A glutamine stands out on one strand of the target, General transcription factor IIH subunit 5. Its amide can both donate and accept hydrogen bonds, while many of the side chains around it are hydrophobic. The binder is a nanobody, numbered sequentially along its chain and not by an antibody scheme.

Target sequence: MVNVLKGVLIECDPAMKQFLLYLDEANALGKKFIIQDIDDTHVFVIAELVNVLQERVGELMDQNAFSLTQK

Starting nanobody: QVQLQESGGGLVQAGGSLRLSCAASGSISSDYLATWYRQAPGKQREWVATMDFEGTPYYASSVEGRFTLSRDNAKNTVYLQMNSLKPEDTAVYYCNLNEDYVQYWGQGTQVTVSS

A model of the two together, with the target as the first chain:
């Protein structure tokens, strides 16, 4: 076992799950991060990318919240 | 080429136990994500349990405390021990192995729990 692929199980609501699928399809992190789409509320993600994903999701959610308040 | 064979399904009374096996044949490493799903007639496929690359198990809330995942790397076999079975556990159980983003599926094994 030389190249161990490490993953983390992510539990989230269905809306966030769809958002994560979108980010993976759009290659928003520059590489694929989803190892396995398990069900509507679970996804298995590459462990080394979890922090980057959390930051990117946080940035996009702040932008969306800011946009909504400006209207 | 890797093929999966599920076994251990059958008819059992409520409160009983069954042990499902998922045996992989062919050249496969021990670096795979192992997942059990189940599907009852007229319902969506439901996640049951996943064992990660390091052997850590995760369970759906509906089965936690009653089902136990394990694996035997020497036999390339994953087991699902199902205790305290309920009629609601009646389904076809499918084994899925994900090795380096390649997913392998078994044909499924029927589990029927009578009341």
């Amino acid at each position: 076992m030389v190249n161990v692929l490490k993953g983390v199980l992510i539990e989230c609501d269905p809306a966030m799950k769809q958002f994560l699928l979108y980010l993976d399809e759009a290659n928003a992190l520059g590489k694929k991060f989803i190892i396995q789409d398990i069900d509507d509320t679970h996804v298995f993600v590459i462990a080394e990318l979890v922090n980057v994903l959390q930051e990117r999701v946080g940035e996009l959610m702040d932008q969306n919240a800011f946009s909504l308040t400006q209207k | 080429q890797v093929q999966l064979q599920e076994s251990g399904g059958g008819l059992v009374q409520a409160g009983g136990s069954l042990r499902l096996s998922c045996a992989a044949s062919g050249s496969i490493s021990s670096d795979y994500l192992a997942t059990w799903y189940r599907q009852a007639p007229g319902k969506q496929r439901e996640w049951v349990a996943t064992m990660d690359f390091e052997g850590t198990p995760y369970y759906a809330s509906s089965v936690e405390g009653r089902f136990t995942l394990s694996r035997d790397n020497a036999k390339n076999t994953v087991y699902l021990q199902m205790n305290s079975l309920k009629p609601e556990d009646t389904a076809v159980y499918y084994c899925n192995l994900n090795e380096d983003y390649v997913q392998y599926w078994g044909q499924g094994t029927q589990v029927t729990v009578s009341s």

That glutamine is target Q36, which initially hydrogen-bonds with binder Y37, N96 and N98. Target L5, L9, I35, I38 and F44 offer nonpolar surface, and target K6 a positive charge. All structures and outcomes here are computed predictions, with no experiment behind them. Each mutant is made from and compared with the reference, the best design so far.

## Mutant 1: T35N

What does T35N, in CDR1, do to the starting design?

Prediction: It is predicted to strengthen binding. The threonine only grazes target Q36, whereas asparagine hydrogen-bonds to it, probably because its polar group reaches farther. Binder Q103 also gains a hydrogen bond to target Q36, while binder Y37 loses its own. This mutant becomes the reference.

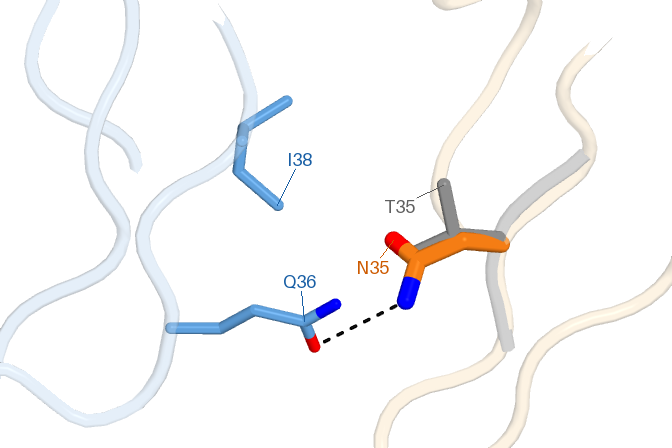
T35N beside target Q36 and I38, with the old side chain gray, the new one orange and target residues blue. These views use one predicted model apiece and draw its polar contacts as dashes; some don't hold up in repeat predictions, and the text doesn't count them.

## Mutant 2: N98S

How does N98S, a shorter polar side chain in CDR3, fare?

Prediction: It ranks far lower. The asparagine hydrogen-bonds to target Q36 and the backbone of target I35. Serine keeps neither bond and only brushes Q36, suggesting that polarity is not enough without the amide's reach and geometry.

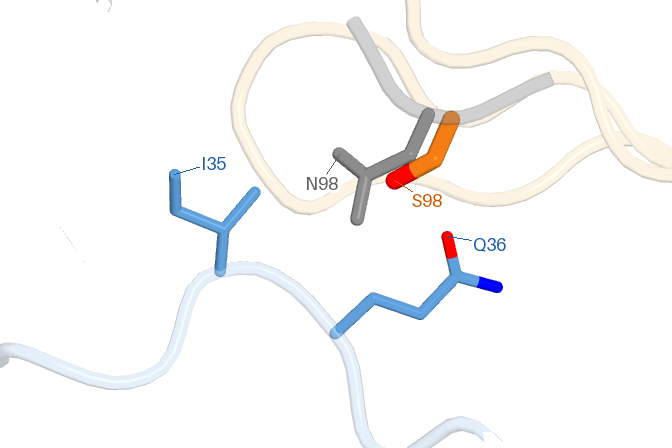
N98S with target I35 and Q36.

## Mutant 3: L33V

What follows from L33V in CDR1?

Prediction: Binding is expected to weaken. Leucine lies against target Q36 and F44, but the shorter valine reaches only F44. Binder F53 also loses contact with target I35 and F44, so position 33 may help to seat that ring.

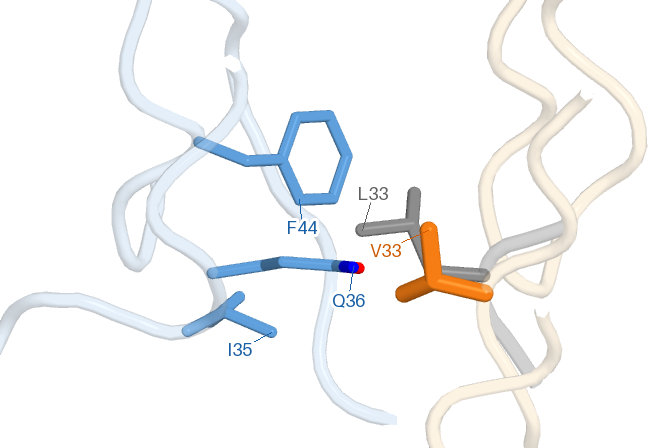
L33V with target I35, Q36 and F44.

## Mutant 4: F53Y and Y58R

What happens when CDR2 takes both F53Y and Y58R?

Prediction: The pair ranks lower. Binder F53 touches target L5, K6, I35 and F44, and tyrosine retains only F44. At position 58, arginine meets target L9 as tyrosine does. The lost packing at 53 is a plausible cause, but the effects of the two substitutions cannot be separated.

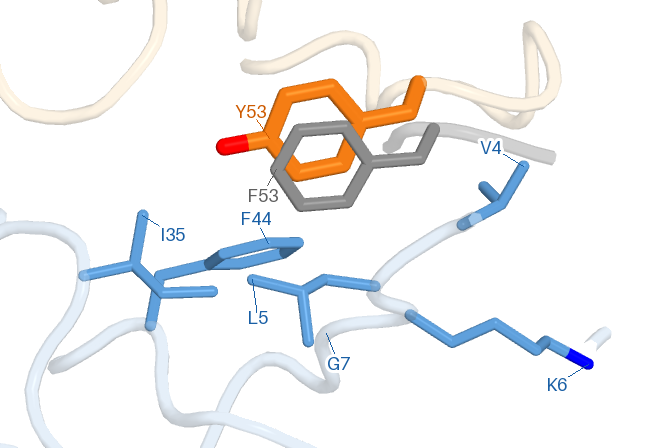
F53Y with target L5, K6, I35 and F44.

## Mutant 5: N98I and Y101I

How do N98I and Y101I together affect the design?

Prediction: They are predicted to weaken binding greatly, leaving no reliable placement on the target. In the reference, binder N98 bonds to target Q36 and the I35 backbone, while binder Y101 rests on target L5 and I35. Isoleucine's side chain cannot form hydrogen bonds, though either CDR3 substitution could contribute.

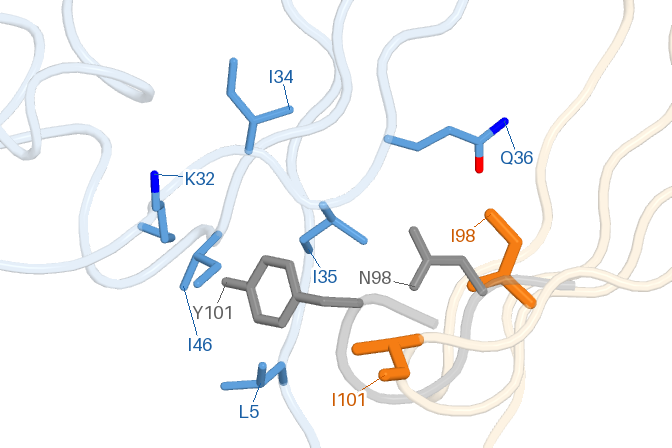
N98I and Y101I with target L5, I35, Q36 and nearby residues.

## Mutant 6: N96R

Where does N96R, in CDR3, rank?

Prediction: It ranks far lower than the reference. Asparagine hydrogen-bonds to target Q36, but with arginine the complex is too uncertain to assign contacts. A long, charged side chain probably fits poorly among the binder residues gathered around that glutamine.

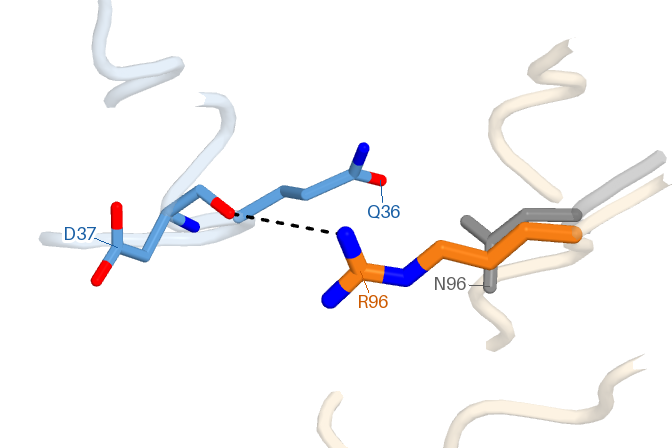
N96R with target Q36 and D37.

## Mutant 7: D31N

What comes of removing a CDR1 charge with D31N?

Prediction: The rank is essentially unchanged. Aspartate only skims target V4, and asparagine has no lasting partner, so this charge appears to matter little. Binder L33 loses its contact with target Q36 at no evident cost. The reference keeps D31.

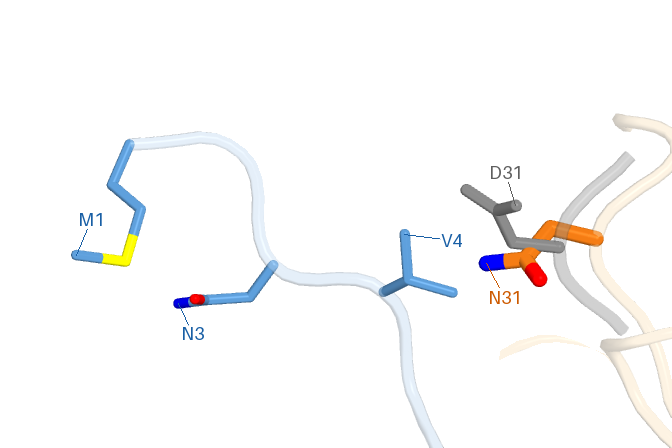
D31N with target M1, N3 and V4.

## Mutant 8: Q103H

How does the design respond to Q103H in CDR3?

Prediction: Modelled binding weakens. Glutamine both touches target Q36 and hydrogen-bonds to it, while histidine keeps only the touch, perhaps because its rigid ring cannot be aimed as well. A new bond from binder Y101 to the backbone of target I34 apparently does not compensate.

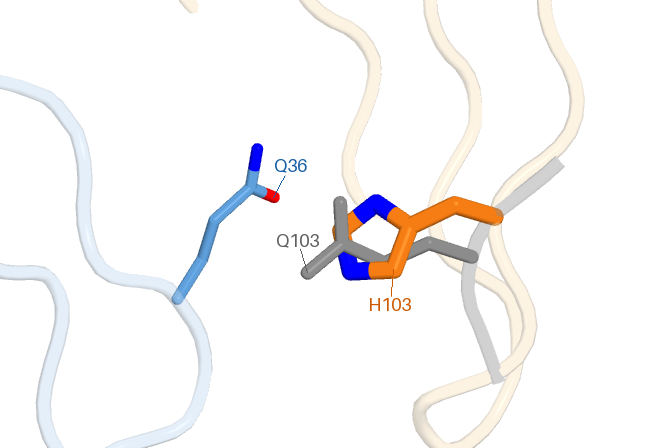
Q103H with target Q36.

## Mutant 9: L33D

What does L33D, which adds a charge to CDR1, do?

Prediction: It ranks far lower, and no dependable bound arrangement emerges. Leucine sits against target Q36 and F44. Burying a carboxylate beside that phenyl ring would mean stripping away its water with no opposite charge in return, a likely reason for the drop.

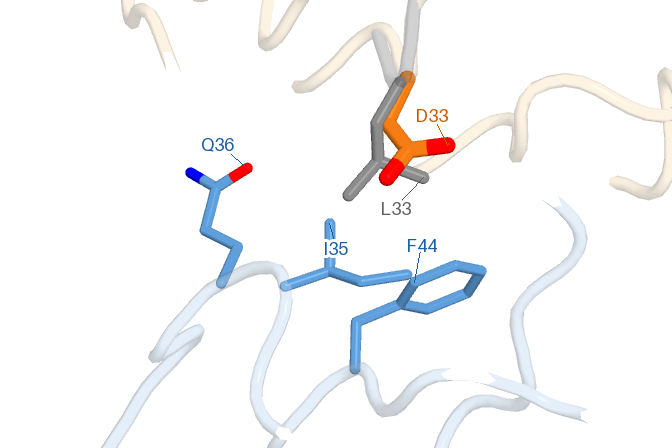
L33D laid onto the earlier design's pose, with target I35, Q36 and F44.

## Mutant 10: L33F

What about L33F, an aromatic ring at the same position?

Prediction: Binding is predicted to weaken sharply. Phenylalanine keeps target F44 but trades Q36 for I35. Binder N96 loses its hydrogen bond to target Q36, and binder W47 its contact with target L9. Although binder T50 and Y58 now meet target F44, the bulky ring seems to unsettle the surrounding interface.

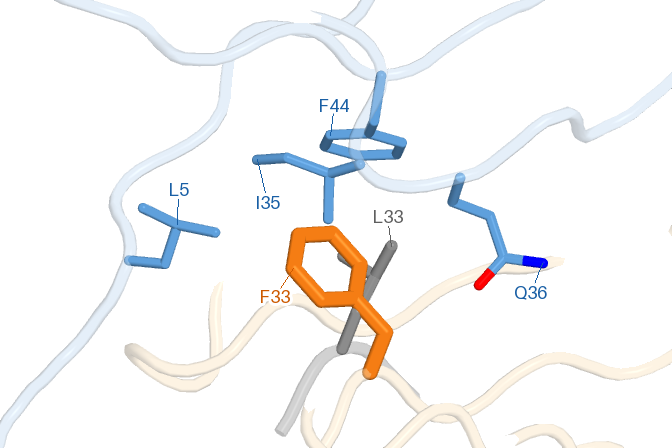
L33F with target L5, I35, Q36 and F44.

## Mutant 11: Y101P

What is the effect of Y101P in CDR3?

Prediction: The mutant ranks lower. Tyrosine covers target L5 and I35, whereas proline makes no persistent contact and may also reshape the loop. Binder D100 picks up target L5, but binder Q103 stops packing against target Q36.

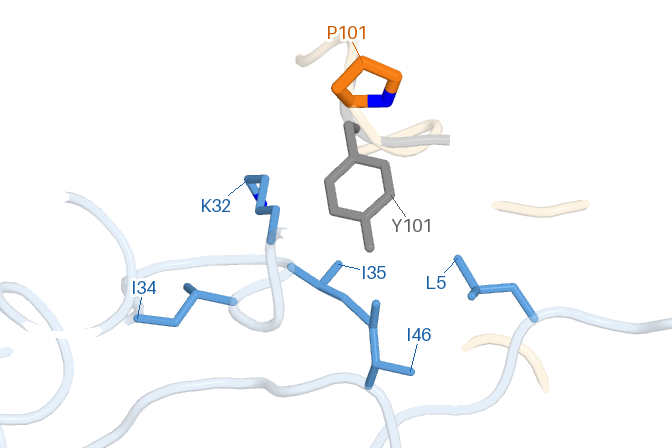
Y101P with target L5, K32, I34, I35 and I46.

## Mutant 12: N98H

How does N98H compare with the reference?

Prediction: It ranks far lower, with no trustworthy docking. Histidine can form hydrogen bonds, but its ring presumably cannot reproduce those of asparagine with target Q36 and the I35 backbone. Together with the serine result, this points to a need for both the amide's size and its shape.

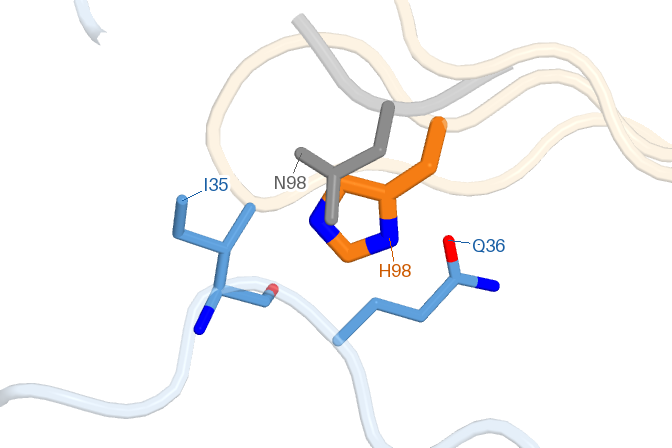
N98H with target I35 and Q36.

## Mutant 13: Y58I

What does Y58I change in CDR2?

Prediction: Computed binding stays about the same. Both side chains rest against target L9, suggesting that this contact needs nonpolar surface more than an aromatic ring. The substitution is not carried forward.

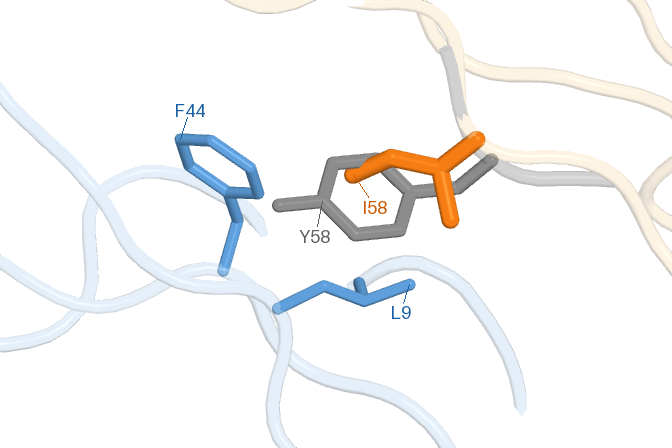
Y58I with target L9 and F44.

## Mutant 14: L33M and T50L

What results from pairing L33M in CDR1 with T50L in CDR2?

Prediction: The pair is predicted to strengthen binding. Binder T50 scarcely reaches target I38, but leucine packs against both I38 and F44. Methionine at 33 keeps target F44 and lets go of Q36. Fuller hydrophobic coverage may outweigh the loss of binder N35's hydrogen bond to target Q36 and binder E54's salt bridge to target K6. Neither substitution can be credited alone, and both enter the reference.

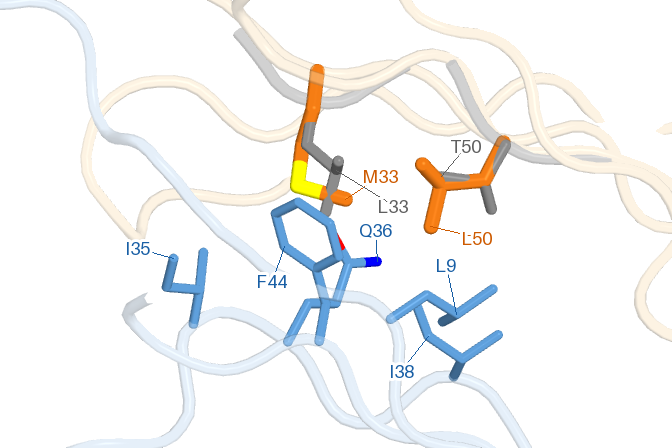
L33M and T50L with target L9, I35, Q36, I38 and F44.

## Mutant 15: F53W and Y101M

Where does the combination of F53W and Y101M rank?

Prediction: It is roughly level with the reference. Tryptophan keeps phenylalanine's contacts with target L5, I35 and F44, and adds K6 and a hydrogen bond to the L5 backbone. Methionine at 101 holds target I35 but loses L5. Gains and losses may cancel, though the contacts do not settle this. Neither substitution is kept.

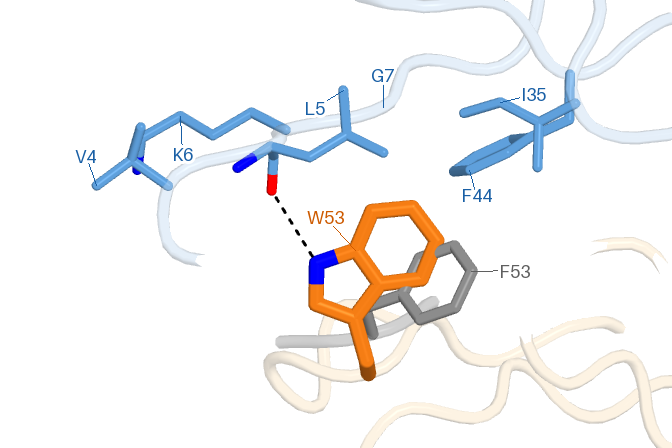
F53W with target L5, K6, I35 and F44.

## Mutant 16: E99Q

What happens when E99Q neutralizes a CDR3 charge?

Prediction: The rank hardly moves. Neither side chain stays in contact with the target, which probably explains the indifference. The reference retains E99.

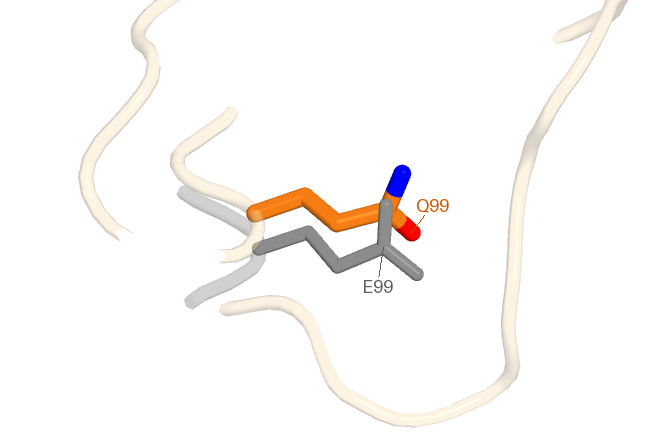
E99Q, with no target residue close enough to be drawn.

## Mutant 17: E54D

What does shortening a CDR2 acid through E54D do?

Prediction: It ranks higher and becomes the reference. Glutamate lies against target K6, while aspartate also forms a salt bridge with it. Binder D52 gains its own salt bridge to K6 and a hydrogen bond to the target G7 backbone, and binder N35 regains its bond to target Q36. The shorter acid may let the loop settle around the lysine, although binder F53 loses target F44 and binder Y101 loses target L5.

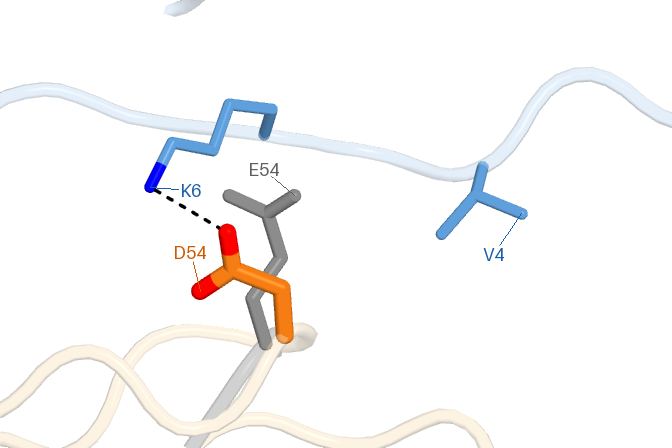
E54D with target V4 and K6.

## What the target favors

The best design carries L33M, T35N, T50L and E54D. It ranks far higher than the start, and its interface is predicted with confidence.

Final nanobody: QVQLQESGGGLVQAGGSLRLSCAASGSISSDYMANWYRQAPGKQREWVALMDFDGTPYYASSVEGRFTLSRDNAKNTVYLQMNSLKPEDTAVYYCNLNEDYVQYWGQGTQVTVSS

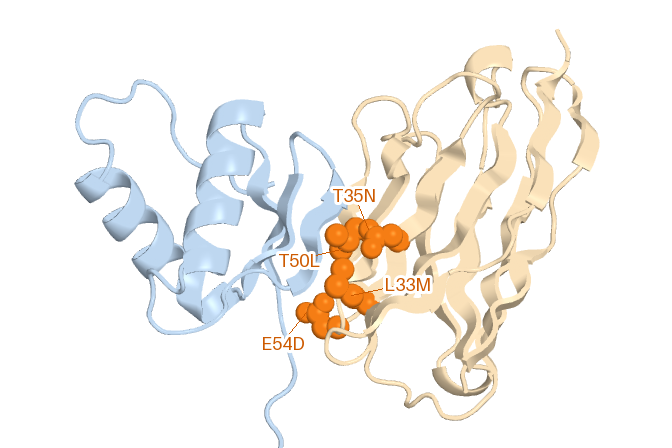
The final complex, with the target pale blue, the binder pale orange and side chains that differ from the start as orange spheres.

The predictions favor surrounding target Q36 with neutral amides at binder N35, N96, N98 and Q103. Binder N98 and Y37 also hold the same strand through the backbone of target I35 and I38, respectively.

Beside this polar center, they favor medium-sized nonpolar side chains, with binder M33 and L50 on target F44, and binder L50 and W47 on target I38. Binder F53 and Y101 cover target I35, while tyrosine or isoleucine at binder position 58 serves for target L9. Target K6 is best met by short acids at binder positions 52 and 54. The charges at binder positions 31 and 99 appear dispensable.

The predictions argue against replacing the binder's amides at 96, 98 or 103, putting proline at 101, or giving position 33 a smaller, charged or aromatic side chain.